The target is a bacterial thioredoxin-like fold domain-containing protein.

Target sequence: MKIQVAGPGCPRCKETHKNVINACAELNLAADVEYITDIAKITQLGILATPAVIVDGKVVLSGRMPTVEELKRLLQK

Starting antibody Fv, with the heavy chain (HC) and light chain (LC) each numbered sequentially: VH: QVQLVQSGAEVKKPGASVKVSCKAFGYTSTNAYMHWVRQAPGQGLEWVGWIAMSTGITNYAQKFQGRVTMTRDTSISTAYMELSRLRSDDTAVYYCARNPLSDPYFDIWGQGTMVTVSS VL: DIQMTQSPSSVSASVGDRVTIACRASESVVDGLNWYQQRPGKAPQLLIYAADFLESGVPSRFSGSGSGTDFTLTINSLQPEDFATYYCQQILVIPVTFGGGTKLEIK

Backbone model:
């Protein structure tokens, strides 16, 4: 499973990245988590708002900061 | 204070091209997308595509791929949309709309540019 | 592509009425759903973002609800300036897509 967190490093983006890490740990999930901060890369991915969470190439959330519990629900699908 | 001002109405013949401009005032952030949306007379809103103002990277709706080109000139805070090989069903009001990178919505819209395609 | 279906396509109502407009997405957009108001001859204006947050300056008689695929815009106690066309928009993924619109007319 590949998880990408996209955002230029704002507080919400950093917290989103942390929450993804914590959700993976709580689920004992072996995921490759990438934090993308390069605006050109974010744009190339077609991200409409940050922070964004991308799971195996699919945007599952953008424009808000998810909780750890919300991420656990999204990642168990 | 922030506003988007578009170029004036255009009348074109089938087969021609049109280039619409959208100039931003009171806006200093480059972390935004400029979207283009059209509305045929009496019809709903149809997304054409967007351009990232900082990078110039574009994404177009499949319907317009190959006929639309979006560009920008950051030195004058202006985005452009060019639509080629015009046909009568391209008659519409064309809007530009700003989408801040941090916010998932179109917060500022241009006034619209009427493009009429007729023989 | 995610299709957005609005209902009804039009509604007639009187000042003071309560109106509810529905929007359905063909697949989940989570809360990436916005509502715009368009008055005749004008550009659309943002009313509600992220399903249920009012944009600054929008009267409290407007409210949004829903998540996933089913969303609702409610206007309590209609005012004369509310007679307009309303559009939902998903903005989770490209291509950005809009509902077909709901025209709210005076009865």
């Amino acid at each position: 499973m590949k998880i990408q967190v996209a955002g230029p490093g704002c507080p919400r983006c950093k917290e989103t990245h942390k929450n993804v890490i914590n959700a993976c740990a709580e689920l004992n999930l072996a995921a490759d988590v990438e934090y993308i901060t390069d605006i050109a890369k974010i744009t190339q991915l077609g991200i409409l708002a940050t922070p964004a969470v991308i799971v195996d190439g699919k945007v599952v959330l953008s424009g808000r900061m998810p909780t750890v519990e919300e991420l656990k629900r999204l990642l168990q699908k | 204070q922030v506003q988007l001002v578009q170029s004036g109405a255009e009348v074109k013949k089938p087969g021609a091209s049109v280039k619409v401009s959208c100039k931003a005032f009171g806006y200093t952030s480059t972390n935004a997308y400029m979207h283009w949306v059209r509305q045929a007379p009496g019809q709903g809103l149809e997304w054409v595509g967007w351009i990232a103002m900082s990078t110039g990277i574009t994404n177009y709706a499949q319907k317009f791929q190959g006929r639309v080109t979006m560009t920008r000139d950051t030195s004058i805070s202006t985005a452009y949309m060019e639509l080629s090989r015009l046909r009568s069903d391209d008659t519409a009001v064309y809007y530009c709309a700003r989408n801040p990178l941090s916010d998932p919505y179109f917060d500022i819209w241009g006034q619209g540019t009427m493009v009429t395609v007729s023989s | 592509d995610i299709q957005m279906t609005q209902s009804p396509s039009s509604v007639s109502a009187s000042v003071g009425d309560r109106v509810t407009i529905a929007c359905r997405a063909s697949e989940s957009v989570v809360d990436g759903l916005n509502w715009y108001q368009q008055r005749p001859g004008k550009a659309p204006q943002l009313l509600i973002y992220a399903a249920d947050f009012l944009e600054s300056g929008v009267p409290s008689r407007f409210s949004g609800s829903g998540s996933g695929t089913d969303f609702t815009l409610t206007i309590n106690s209609l005012q004369p300036e509310d007679f307009a066309t309303y559009y939902c928009q998903q903005i989770l993924v490209i291509p950005v897509t809009f509902g077909g619109g709901t025209k709210l007319e005076i009865k």

All structures and outcomes below come from computed predictions of the interface, not from measurements.

Step 1, LC V96N, is predicted to be deleterious. In the starting design, Val96 of CDR-L3 rests against target Leu48, whereas the asparagine variant cannot be placed reliably on the target. A polar amide is probably a poor substitute in this hydrophobic contact, and the starting design remains the parent sequence.

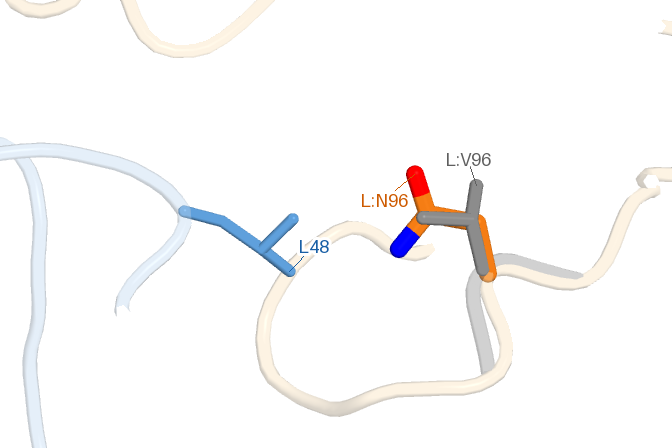
LC V96N overlaid on the parent pose near target Leu48, with the old side chain gray, the new one orange and the target blue. Here and below, any dashes link polar atoms that lie close in one sampled model; the text follows the consensus of the predictions, so the two can differ.

Step 2 makes HC S102T in CDR-H3 and is predicted to be neutral. The Ser102 backbone hydrogen-bonds to target Arg12, while Thr102 only grazes target Arg12, Ala49, Thr50 and Gly63. A salt bridge from LC Glu27 to target Lys58 also disappears, suggesting that neither polar contact is essential. The mutation is not kept.

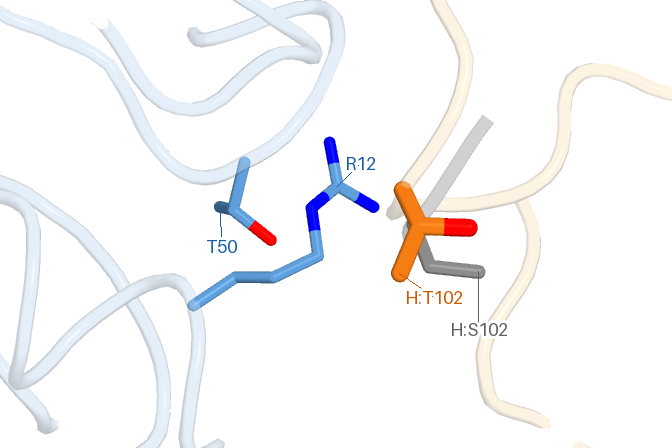
HC S102T with target Arg12 and Thr50.

In step 3, LC I94W is expected to hurt severely. Ile94 of CDR-L3 lies against target Gly46 and Leu48, and with tryptophan no dependable binding mode emerges. The indole may be too large for the space beside this target loop, so Ile94 stays.

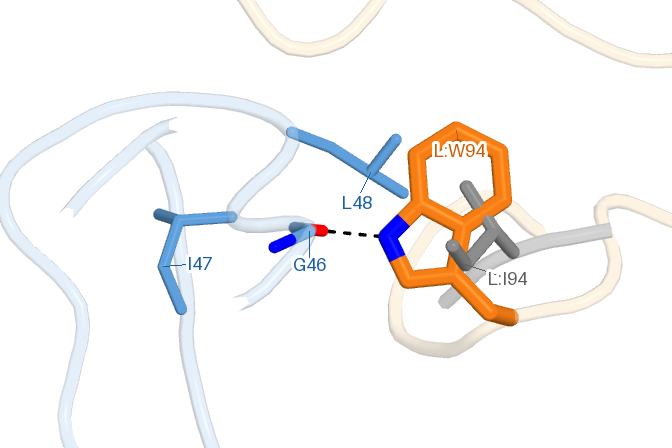
LC I94W beside target Gly46, Ile47 and Leu48.

Step 4, LC L92D in the same CDR, is predicted to be strongly deleterious. Leu92 makes a nonpolar contact with Leu61 on a target strand, and the variant's placement is uncertain. Burying a carboxylate against leucine would strip it of water without supplying a partner, a plausible reason for the loss. Leu92 is retained.

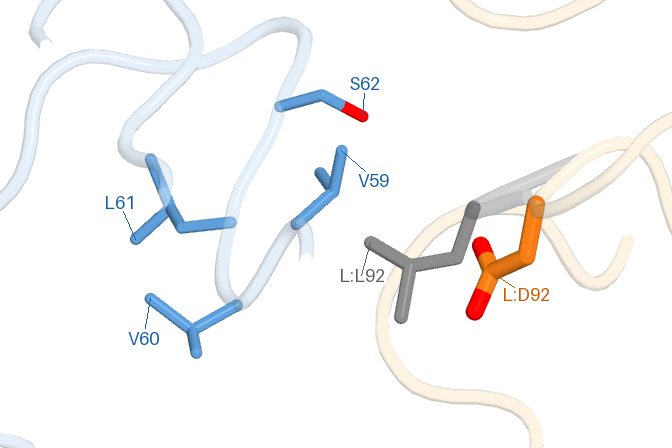
LC L92D with target Val59, Val60, Leu61 and Ser62.

Step 5 introduces HC T55K, which is expected to hurt. Thr55 of CDR-H2 sits against Ala40 on a target helix. The lysine variant gives no trustworthy complex, so a mismatch between its long, charged side chain and this small nonpolar contact is only an inference. The parent sequence is unchanged.

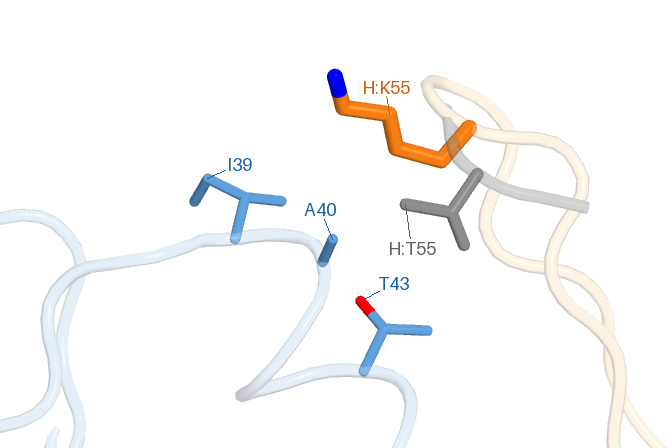
HC T55K near target Ile39, Ala40 and Thr43.

Step 6 combines HC N99Q/LC G32N and is predicted to be strongly beneficial. In CDR-H3, Gln99 preserves the hydrogen bond that Asn99 makes to the backbone of target Leu48. In CDR-L1, Gly32 has no consistent contact, but Asn32 hydrogen-bonds to the backbone of target Ser62. Side-chain amides pair well with exposed peptide groups, and the added bond may explain the gain, although this step cannot separate the two mutations. Both enter the parent sequence.

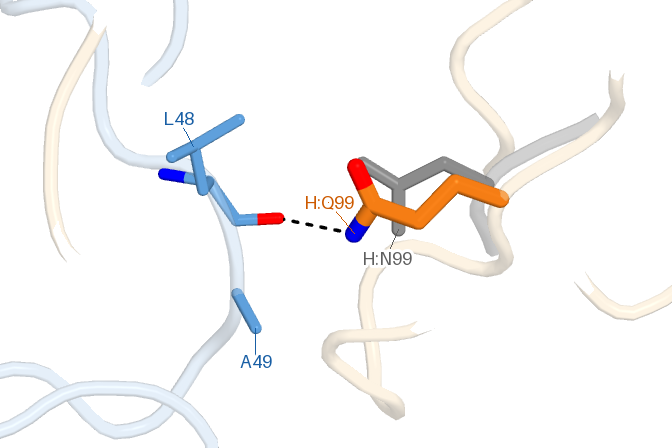
HC N99Q with target Leu48 and Ala49.

At step 7, HC Q99E is expected to hurt greatly. Gln99 bonds to the target Leu48 backbone, and with glutamate the antibody has no well-defined position. The two side chains are nearly the same shape, but glutamate is charged and cannot donate a hydrogen bond. The site therefore appears to prefer a neutral donor, which both asparagine and glutamine provide. Gln99 stays.

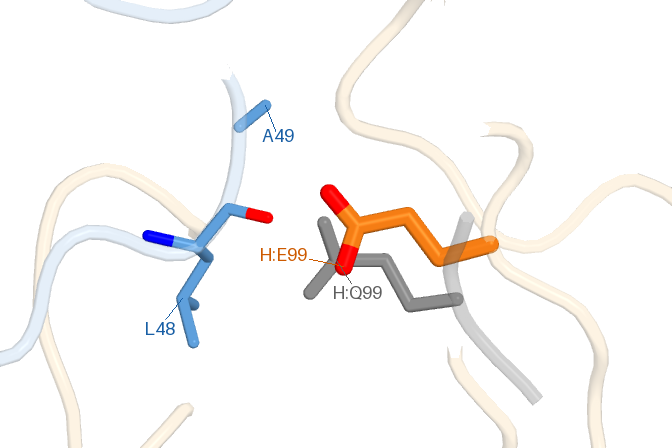
HC Q99E with target Leu48 and Ala49.

Step 8, HC P100L in CDR-H3, is predicted to be beneficial. Neither proline nor leucine touches the target consistently, so the contacts do not explain the result. Replacing proline might let the loop settle more favorably between HC Gln99 and Leu101, both of which engage the target backbone. Leu100 is carried forward.

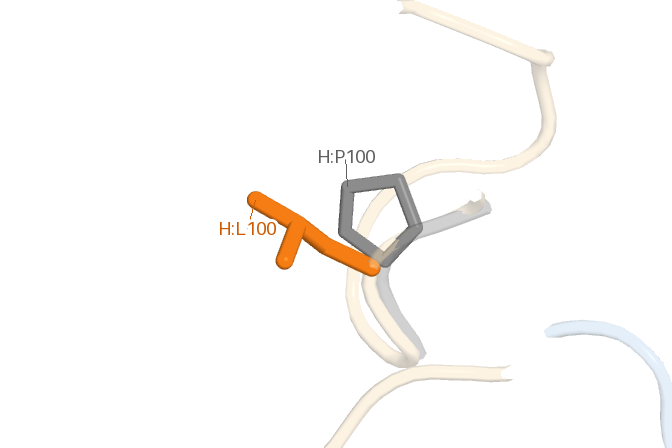
HC P100L, with no target residue close enough to be drawn.

In step 9, the CDR-H3 pair HC L101Y/P104S is predicted to be highly deleterious. Tyr101 keeps the main-chain hydrogen bond to target Thr50, but its packing shifts from that residue to target Ile39. Pro104 fits against target Ala49 and Gly63, which Ser104 merely brushes. LC Ile94 regains contact with target Gly46, without offsetting the loss. Looser packing or a more flexible loop could be responsible, and neither mutation can be blamed alone. Both are discarded.

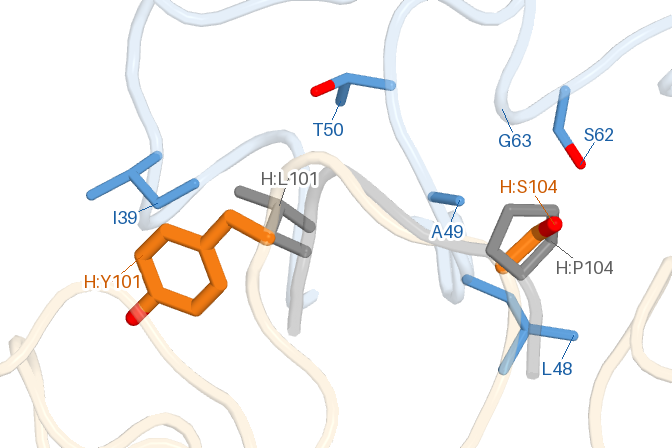
HC L101Y/P104S with target Ile39, Leu48, Ala49, Thr50, Ser62 and Gly63.

Step 10 makes LC N32T and is expected to hurt. The hydrogen bond from Asn32 to the target Ser62 backbone gives way to a marginal contact, perhaps because the shorter, branched threonine cannot reach as far. This single change supports a contribution from Asn32, which remains in the parent sequence.

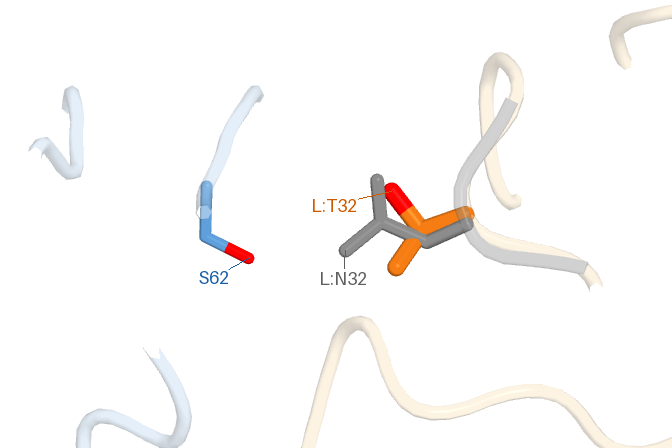
LC N32T beside target Ser62.

Step 11, HC W50S/LC I91K, is predicted to be strongly deleterious. In CDR-H2, Trp50 leans on target Thr43, whereas Ser50 makes no lasting contact. In CDR-L3, Lys91 retains the contact of Ile91 with target Leu48 and adds a hydrogen bond to its backbone. Elsewhere, LC Ile94 gains target Gly46 and HC Pro104 loses target Ala49. Removing the aromatic surface, partly burying a charge, or both may outweigh the new bond. Neither mutation is kept.

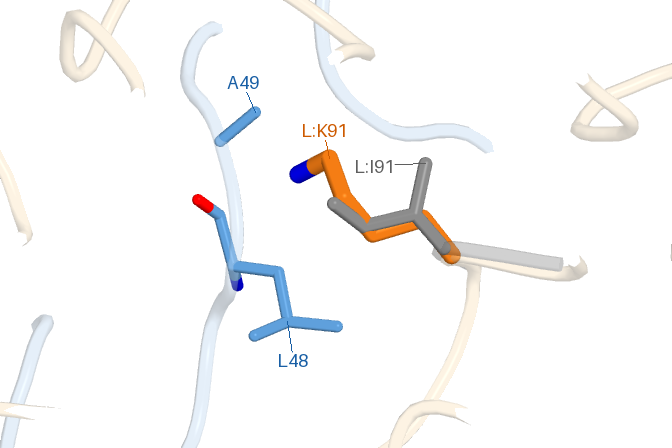
LC I91K with target Leu48 and Ala49.

At step 12, HC A52N/LC V93W is expected to hurt severely. Ala52 of CDR-H2 contacts target Thr43, and Val93 of CDR-L3 contacts target Val59. The variant's arrangement is too uncertain for new contacts to be assigned. Both replacements are larger, so crowding at either site is possible, and the parent sequence stands.

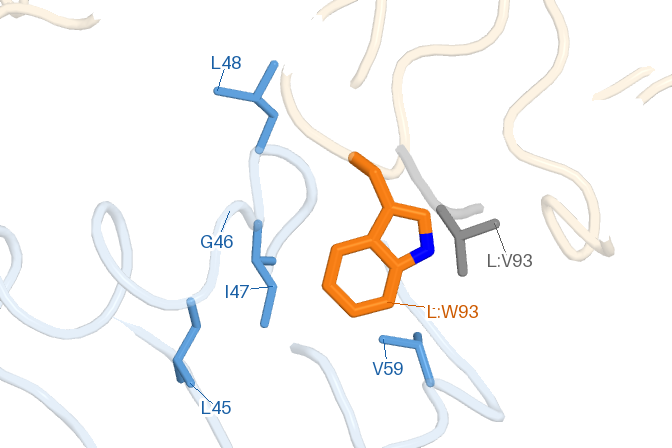
LC V93W with target Leu45, Gly46, Ile47, Leu48 and Val59.

Step 13 introduces LC V30I/I94S and is predicted to be neutral. In CDR-L1, Val30 only skims target Val60 and Arg64, while Ile30 settles against Val60. Conversely, Ser94 trades the packing of Ile94 against target Leu48 for faint contacts with that residue and target Gly46. HC Trp50 gains target Leu48 and HC Thr55 hydrogen-bonds to target Thr43, but LC Leu92 loses target Leu61. The gains and losses may cancel, and the pair is not adopted.

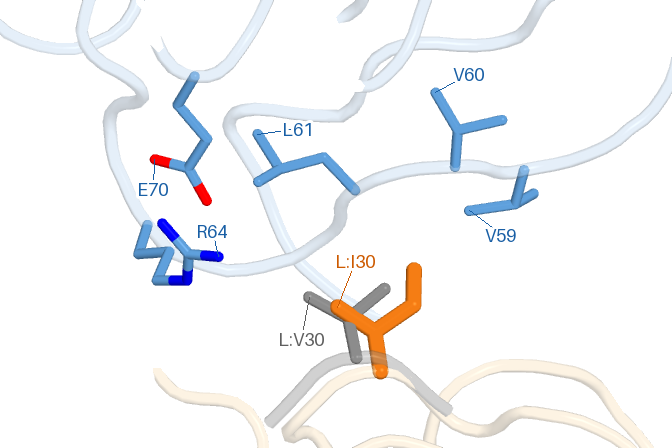
LC V30I with target Val59, Val60, Leu61, Arg64 and Glu70.

In step 14, HC I57L/D103A is predicted to be deleterious. Leu57 in CDR-H2 meets target Ala40, Thr43 and Gln44 just as Ile57 does, and CDR-H3 position 103 hardly reaches target Ala49 in either form. HC Tyr33 loses its contact with target Thr43, while LC Ile94 gains one with target Gly46. These small shifts do not clearly explain the outcome. Both mutations are dropped.

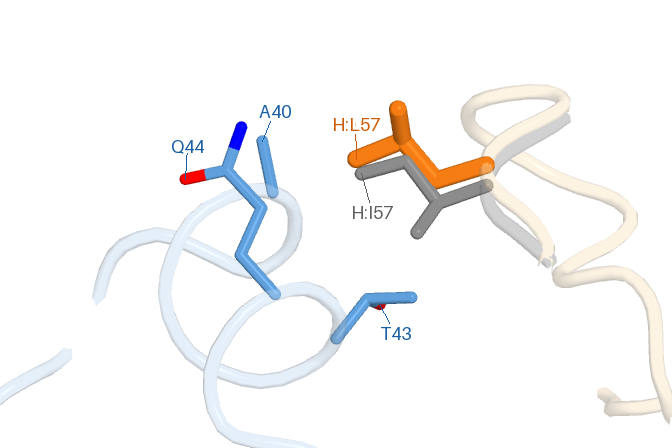
HC I57L with target Ala40, Thr43 and Gln44.

Step 15, LC I94N, is expected to help. Like isoleucine, Asn94 rests against target Leu48, and it adds a hydrogen bond to the target Gly46 backbone. HC Trp50 moves its contact from target Thr43 to Leu48, and HC Thr55 gains a hydrogen bond to target Thr43. Asparagine seems to suit the site by combining packing with a backbone bond, being longer than serine and far smaller than tryptophan. It joins the parent sequence.

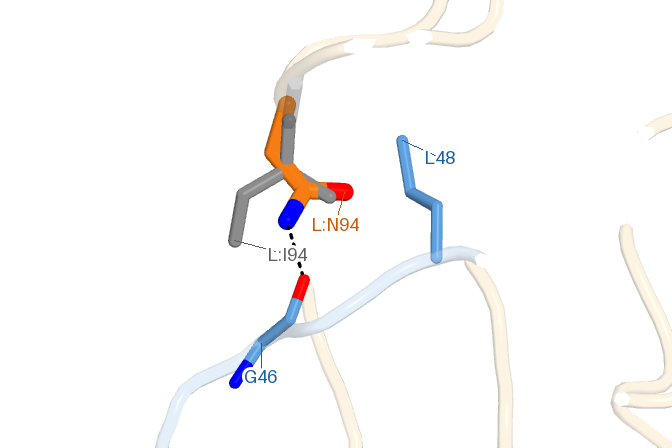
LC I94N beside target Gly46 and Leu48.

Step 16 makes HC Y33W in CDR-H1 and is predicted to be highly deleterious. Tyr33 lies across target Thr43, Ile47 and Leu48 and hydrogen-bonds to the Ile47 backbone. Of this packing, Trp33 keeps only the Thr43 contact, and it bonds to the Leu48 backbone instead. HC Leu101 gains target Pro8, while HC Thr55 loses target Ala40. The larger ring apparently cannot reproduce the fit of tyrosine, which is retained.

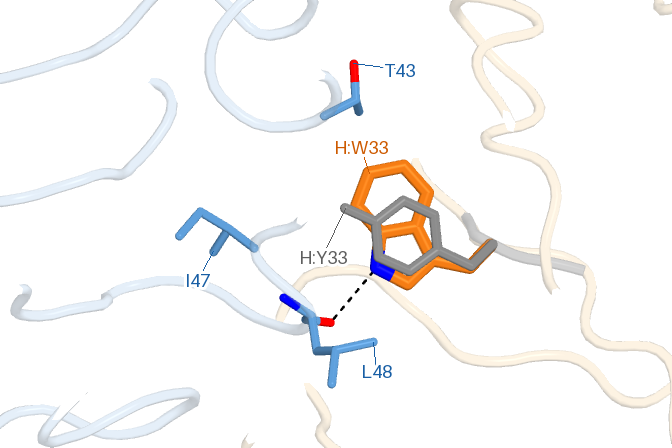
HC Y33W with target Thr43, Ile47 and Leu48.

In step 17, HC H35M in CDR-H1 is predicted to be neutral. Histidine and methionine both make only glancing contact with target Leu48, which may be why the exchange matters little. LC Asn32 gains a hydrogen bond to target Ser62 without evident benefit, and the mutation is not kept.

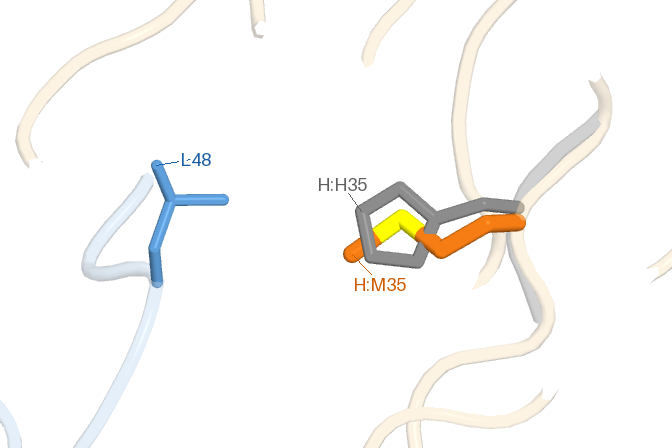
HC H35M near target Leu48.

The best design overall carries HC N99Q/P100L and LC G32N/I94N. Its interface is modelled with confidence and is predicted to be far better than that of the starting design.

Final sequence: VH: QVQLVQSGAEVKKPGASVKVSCKAFGYTSTNAYMHWVRQAPGQGLEWVGWIAMSTGITNYAQKFQGRVTMTRDTSISTAYMELSRLRSDDTAVYYCARQLLSDPYFDIWGQGTMVTVSS VL: DIQMTQSPSSVSASVGDRVTIACRASESVVDNLNWYQQRPGKAPQLLIYAADFLESGVPSRFSGSGSGTDFTLTINSLQPEDFATYYCQQILVNPVTFGGGTKLEIK

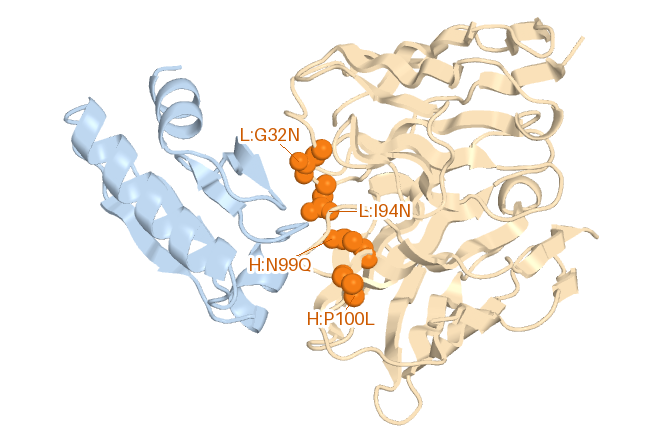
The final complex, with the target pale blue, the antibody pale orange and the side chains of HC N99Q/P100L and LC G32N/I94N as orange spheres.

The predictions favor a binder that surrounds target Leu48 with close packing while hydrogen-bonding to the exposed backbone from Gly46 to Thr50. HC Tyr33 and Trp50 and LC Ile91 and Val96 supply aromatic and branched aliphatic surfaces around that leucine. The backbone bonds come from HC Tyr33, the neutral amides of HC Gln99 and LC Asn94, and the main chain of HC Leu101.

On one flank, HC Ala52, Thr55 and Ile57 cover the target helix around Thr43 with small or branched, uncharged side chains. On the other, LC Leu92 offers a hydrophobic surface to target Val59 and Leu61, the LC Asn32 amide reaches the target Ser62 backbone, and LC Asp31 forms a salt bridge with target Arg64. HC Pro104 fits against target Ala49 and Gly63, and leucine is preferred to proline at HC 100 despite making no steady contact.

The predictions disfavor tryptophan at HC 33 or LC 94, carboxylates at HC 99 or LC 92, lysine at HC 55, asparagine at LC 96 and threonine at LC 32. The evidence against HC L101Y/P104S, HC W50S/LC I91K, HC A52N/LC V93W and HC I57L/D103A applies only to the pairs. Overall, they favor preserving the hydrophobic contacts and placing uncharged amides where these can reach the target backbone.